Side-chain substitutions in a minibinder for an archaeal lipoyl-binding domain protein

The starting design is a 65-residue minibinder with four helices, modelled against a lipoyl-binding domain-containing protein from a Euryarchaeota archaeon. Its first helix lies along a largely hydrophobic surface of the target's strands, the following loop runs beside a strand, and its fourth helix covers a neighboring patch. All structures and effects described here are computational predictions, not measurements.

Target sequence: MGRPVGLAAGGVMSQTFRCGDSQYAVALRQRGDEFAGEVDGEPVEGHLEQLEEGLYEVDAGAGVVRVHVVRDGRRTWVHCQGQAWELEHIAAARNAEAEAASDLLLSPITGKLVELRVSAGDSVTQGDTLAVLEAMKMEHRLRAPRGGTVAQVTATAPGGQVRERELVIELEAA

Starting binder sequence: SDIFARYVGLSLAAKGIIDPAAVAFFRRYYPEAETDEELIELLRGDEEIGEELFREFVRYRKRNR

In silico complex, binder last:
Amino acid sequence: MGRPVGLAAGGVMSQTFRCGDSQYAVALRQRGDEFAGEVDGEPVEGHLEQLEEGLYEVDAGAGVVRVHVVRDGRRTWVHCQGQAWELEHIAAARNAEAEAASDLLLSPITGKLVELRVSAGDSVTQGDTLAVLEAMKMEHRLRAPRGGTVAQVTATAPGGQVRERELVIELEAA
Amino acid sequence: SDIFARYVGLSLAAKGIIDPAAVAFFRRYYPEAETDEELIELLRGDEEIGEELFREFVRYRKRNR
Repeated sequence: MGRPVGLAAGGVMSQTFRCGDSQYAVALRQRGDEFAGEVDGEPVEGHLEQLEEGLYEVDAGAGVVRVHVVRDGRRTWVHCQGQAWELEHIAAARNAEAEAASDLLLSPITGKLVELRVSAGDSVTQGDTLAVLEAMKMEHRLRAPRGGTVAQVTATAPGGQVRERELVIELEAA
Repeated sequence: SDIFARYVGLSLAAKGIIDPAAVAFFRRYYPEAETDEELIELLRGDEEIGEELFREFVRYRKRNR
């Protein structure tokens, strides 16, 4: 059976919007023929039916709600239940601080560094296991959060101990 | 696609989070409402008027930033 036609493998899509002085991160996961959504980590429930362009009905358990959406470039306006919001789409490049924080692979626990699979200068791909840690008979794998080049690795040799929150691997800035 | 924005709207409505720019615009039509909550309840109670004022708000924001 061939792969379904659709968005990226893995089924997760995300965008960030600004409204006034606040930002809202939206993540959607494909679940079969529908999407499951979160806004700032909180699930949004309901099944949406499109009535016409930009107009949706949502059954959110407590009744049917109409949602009106108008888009013009990077601005989007939404109306729901007597309220309206002007949203501005924030391009992924403006999240550089969050991406810089994702450059650091810190130990999640105090434990033994069992294996270090990379050295400074190595190229890695998103999802690669870069190091393996062990504590309390549990194995913890540190995985690359994105593709990139390894900037540095811990001086702790395999078999040595690392502390919780100790830097194990740093990736070069993207 | 507007798929992401409608989820933002649903979330914000459920939490009672307002957009002050929109509320300020709508209050011009209902100066007698003493609170934002009263204004919103009036607009929620008349969906046709609420949607019409939304379209006016969008036109206003497109022109006047």

Substitutions always refer to the binder. Each design is compared with the parent sequence, the best one up to that point.

The first design is L43Q/F54V. Binder L43 rests against target G82, while binder F54 spreads across target H68, V70, W77, V78, H79 and A84. By the model, this design is far less likely to bind. Q43 adds hydrogen bonds to target H79 and the G82 backbone, but V54 no longer reaches target W77, V78 or A84. Losing the ring's broad coverage is a plausible cause, though the two effects cannot be separated.

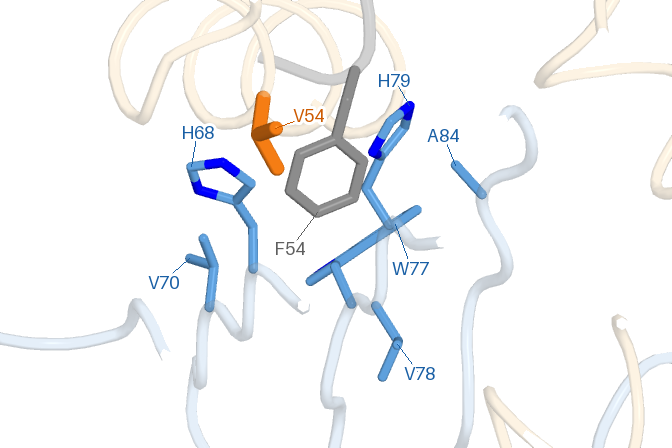
F54V among target H68, V70, W77, V78, H79 and A84, with the old side chain gray, the new one orange and target residues blue. Throughout, dashed lines are the polar contacts of just the one model drawn; the discussion ignores those that don't recur across predictions.

L10E places an acid where leucine meets target V44, V58 and V67. The prediction is essentially unchanged, and the parent sequence stays. Glutamate only grazes target V58, A60, V65 and C80, so it may escape the cost of burying a charge.

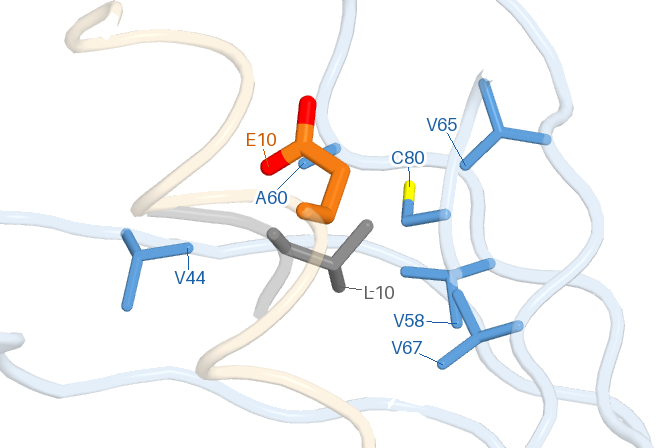
L10E with target V44, V58, V65 and V67.

In Y7M/K15R, the original tyrosine touches target L28, G37, V44 and L48, and the lysine forms a salt bridge with target E42. The pair is predicted to improve binding and becomes the parent sequence. M7 lies against target V26, F35, G37 and V44, while R15 touches target E42 without the salt bridge. Flexible, nonpolar methionine may suit this surface better than a rigid ring, but this design alone cannot assign the credit.

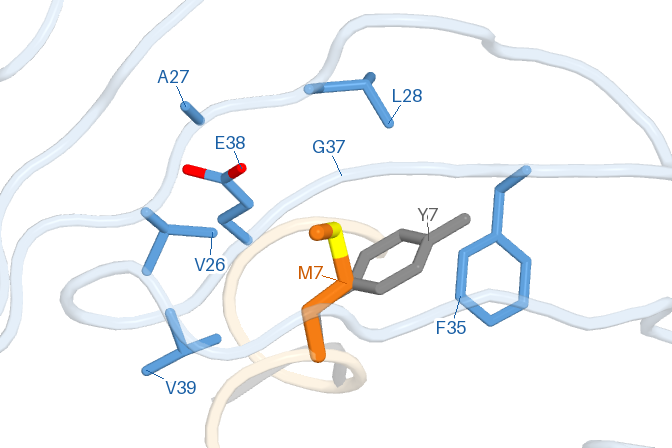
Y7M with target V26, L28, F35 and G37.

A5L enlarges a binder alanine that only brushes target F17, V69, T76, V78 and L87. The model finds the result less likely to bind. Leucine makes firmer contact with target F17, V69, R71 and T76, but binder F4 loses target M13 and S14. The added bulk probably nudges the first helix from its seat.

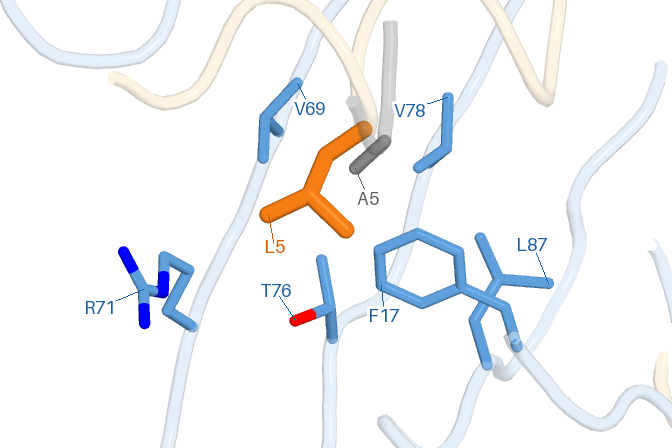
A5L with target F17, V69, R71 and T76.

D19E lengthens a loop residue that touches target C19 and W85 and hydrogen-bonds to the backbone of target E86. This is predicted to impair binding. Of those contacts, glutamate keeps only W85. The charge is the same, so the likely problem is geometry: one extra methylene misplaces the carboxylate for the hydrogen bond.

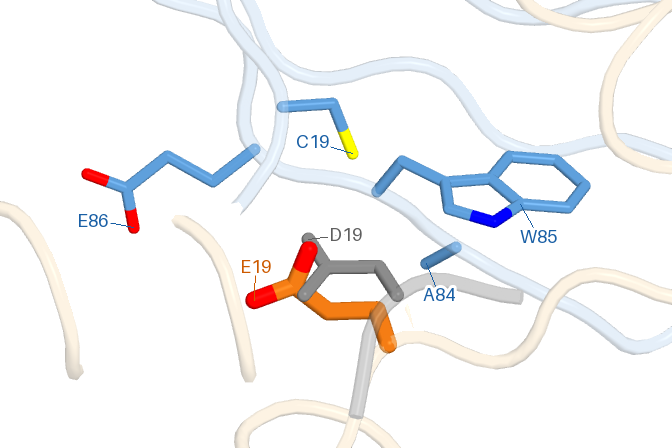
D19E with target C19, W85 and E86.

D19H/R61F changes the same aspartate along with binder R61, which lies against target W77, forms a salt bridge with target E86 and shares a backbone hydrogen bond with target R75. Binding becomes much less likely, by the model. No reliable placement of the binder emerges, so the new contacts cannot be read. Both original residues engage target E86, and removing them together may release this edge of the interface.

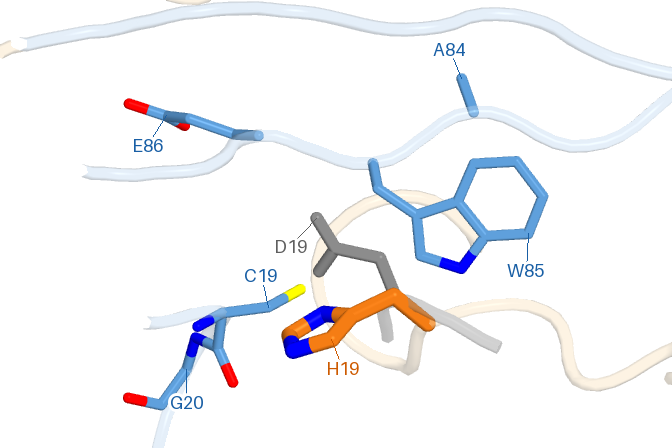
D19H, overlaid on the parent's pose, with target C19, W85 and E86.

F57L replaces a ring that leans on target W77. Predicted binding holds about level, and the substitution is not kept. Leucine makes only a glancing contact with target A84. The ring seems dispensable, perhaps because binder F54, V58 and R61 also cover that tryptophan.

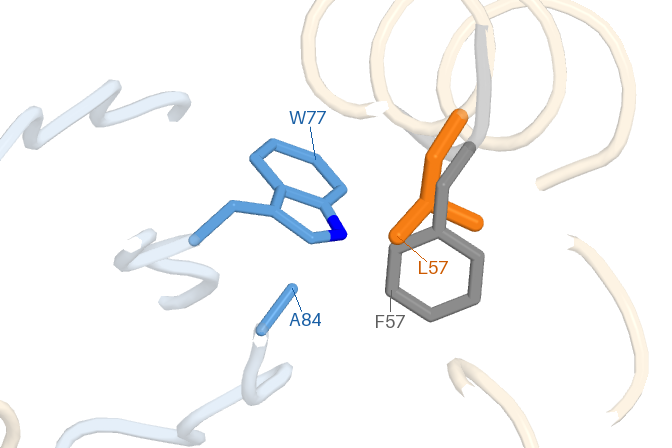
F57L with target W77 and A84.

R6W exchanges an arginine that hydrogen-bonds to target Y56 and touches target V67. The model sees no clear difference, so the parent sequence stands. Tryptophan reaches target L28, F35, L48, Y56, V58 and V67, but binder I3 and L10 both lose target F35. The large ring may simply take over surface that its neighbors were covering.

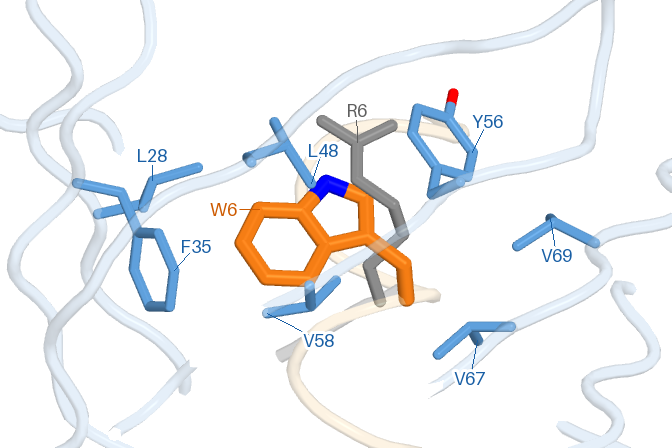
R6W with target L28, F35, L48, Y56, V58 and V67.

A13R/D19A alters an alanine beside target C80 and W85, together with the aspartate bonded to the target E86 backbone. The combination is less likely to bind, by the model. R13 adds contacts with target Q81 and Q83, including a hydrogen bond to the Q81 backbone, while A19 retains only target W85. The missing aspartate hydrogen bond would fit the D19E result, although arginine may contribute too.

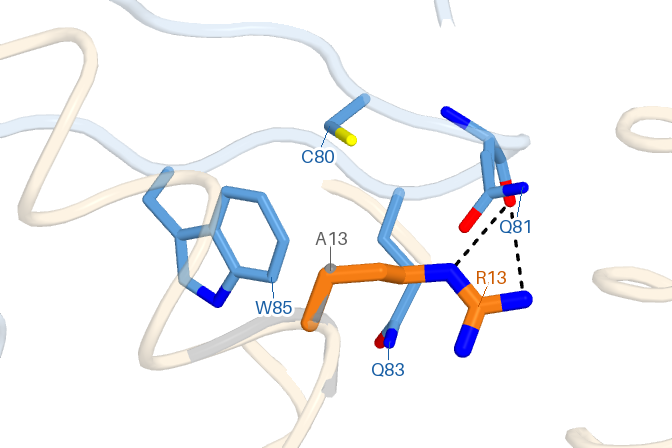
A13R with target C80, Q81, Q83 and W85.

R15N/E47K changes two charged residues: binder R15 touches target E42, and binder E47 forms a salt bridge with target R66. The model predicts severely impaired binding. The binder shifts, and neither new side chain finds a stable partner. Putting a positive charge opposite target R66 is a reasonable suspect, though it is not tested alone.

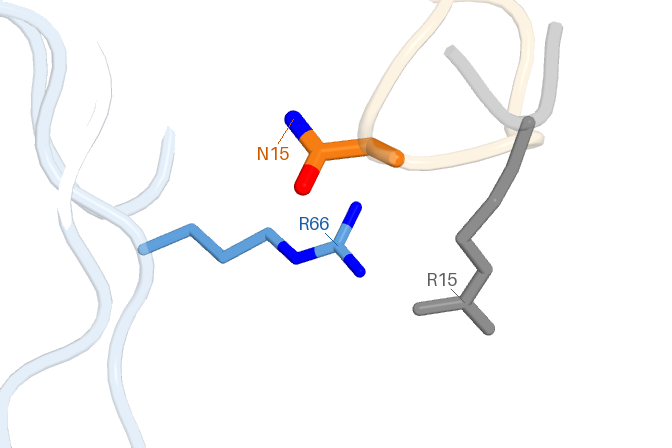
R15N, with the parent binder overlaid on the variant's pose and target R66 drawn.

A5F puts a ring in place of the alanine lying loosely by target F17, V69 and T76. Predicted binding is impaired. Phenylalanine meets the same target residues as leucine did, while binder R6 loses its hydrogen bond to target Y56. Two bulky replacements now suggest that this position has little room to spare.

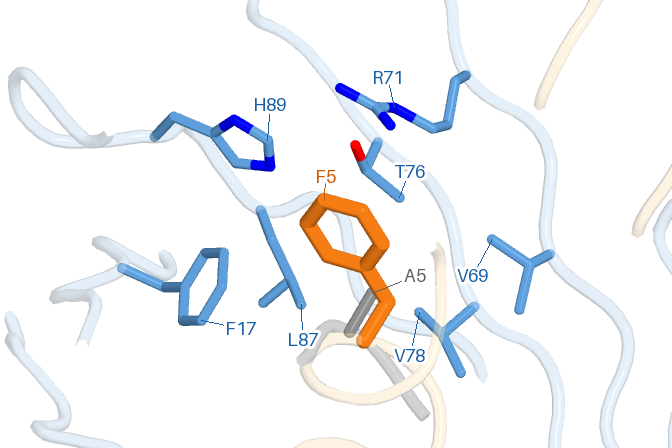
A5F with target F17, V69, R71 and T76.

D19F/E47D replaces the aspartate beside target W85 and E86 and shortens the glutamate paired with target R66. This design is far less likely to bind, according to the model, which cannot settle on a position for it. Phenylalanine cannot supply the side-chain hydrogen bond, and the shorter acid may fall short of the arginine, but without a dependable structure both explanations are conjecture.

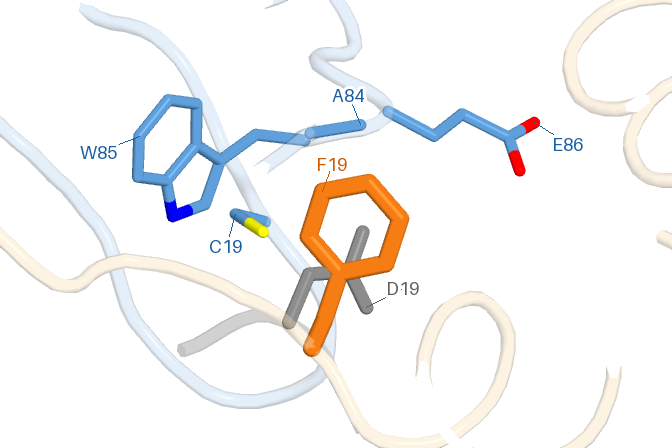
D19F, overlaid on the parent's pose, with target C19, W85 and E86.

R6A trims away the arginine that contacts target Y56 and V67. By the model, the binder is more likely to bind, and this becomes the parent sequence. Alanine keeps only target V67, while binder I3 gains target L48, binder A5 gains target F17 and binder V8 gains target Y24. Since tryptophan brought no benefit here, a small, helix-favoring residue may help by letting the whole helix settle against the strands.

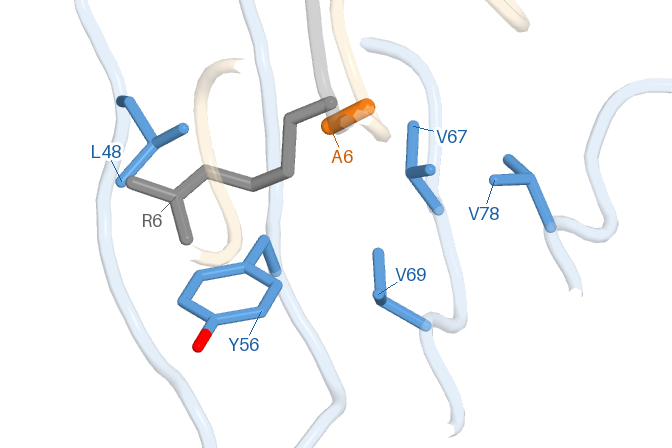
R6A with target L48, Y56 and V67.

L43P substitutes the third-helix leucine next to target G82. The change is predicted to impair binding. Proline still touches that glycine, but binder F26 loses target A84 and binder E51 loses its salt bridge with target R66. Proline lacks a backbone amide hydrogen and may distort the helix, disturbing contacts some distance away.

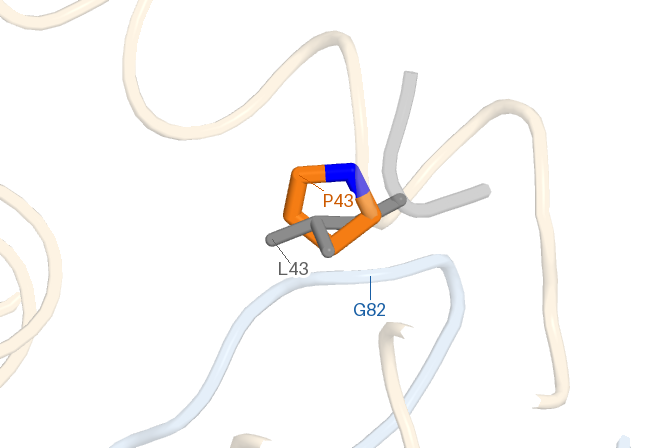
L43P with target G82.

R15H replaces an arginine that, in the current parent sequence, forms a salt bridge with target D40. The model rates binding about equally likely, and arginine stays. Histidine hydrogen-bonds to target E42 instead, so this acidic loop appears to accept more than one polar partner.

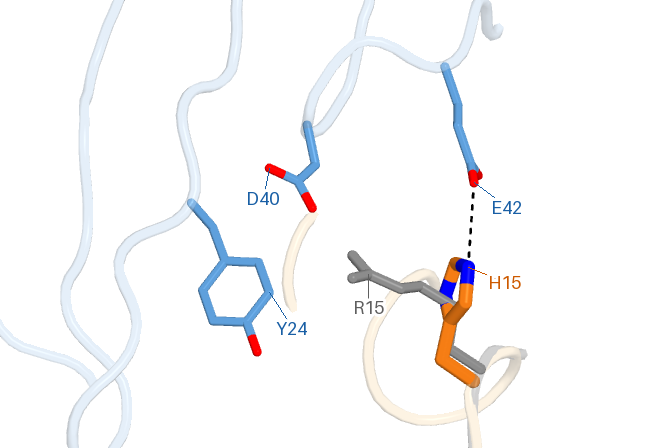
R15H with target Y24, D40 and E42.

R15K restores the starting lysine at the position paired with target D40. Predicted binding hardly moves, and the parent sequence is retained. Lysine makes the same salt bridge. This suggests that Y7M supplied the earlier gain, although the comparison now includes R6A.

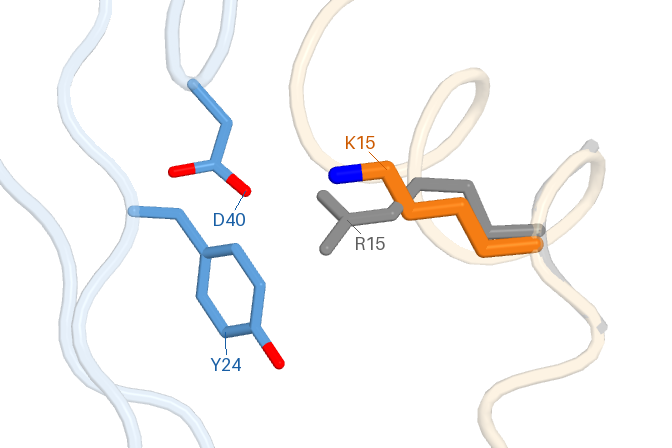
R15K with target Y24 and D40.

R65K changes the binder's C-terminal arginine, which lies against the like-charged target R75. There is no appreciable effect on predicted binding, and the substitution is not adopted. Lysine touches the same residue and is also positive, so the local chemistry probably changes little.

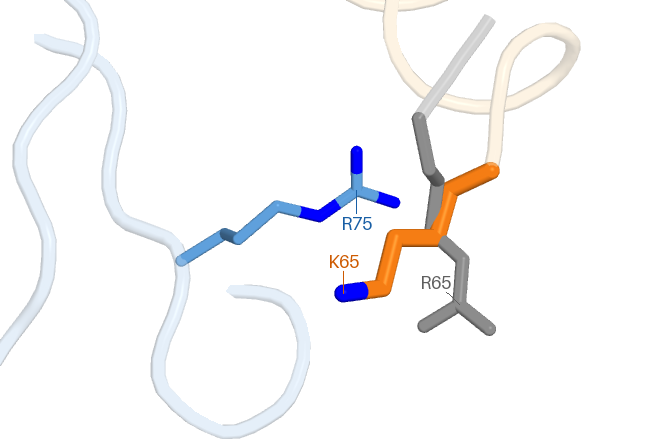
R65K with target R75.

The best design overall carries R6A/Y7M/K15R. By the model, it is far more likely to bind than the starting design, and its interface is predicted with confidence.

Final binder sequence: SDIFAAMVGLSLAARGIIDPAAVAFFRRYYPEAETDEELIELLRGDEEIGEELFREFVRYRKRNR

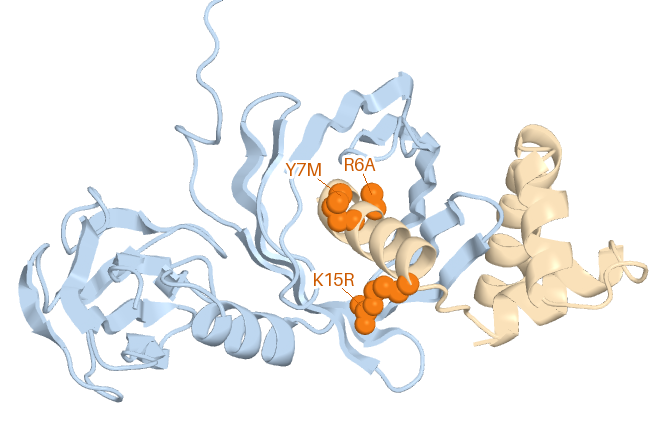
The final complex, with the target pale blue, the binder pale orange and side chains that differ from the start as orange spheres.

For this target, the predictions favor a first helix that is nonpolar but compact. Binder I3, F4 and V8 cover the surface around target F17, Y24, L28 and F35, and L12 meets target W85, though these four were never varied. Alanine suits binder positions 5 and 6, and methionine appears to suit position 7. Extra bulk at position 5 is best avoided, and more contacts from one side chain need not improve predicted binding.

Beyond that helix, the predictions favor aspartate at binder position 19, within reach of the target E86 backbone, and no proline at position 43. Evidence from paired substitutions, which is less certain, supports keeping binder F54 across the target H68 and W77 patch, E47 opposite target R66, and R61 beside target W77 and E86. There is more freedom elsewhere in the binder: position 15 accepts arginine, lysine or histidine near the target's acidic loop, and positions 10, 57 and 65 each tolerate the one replacement tried.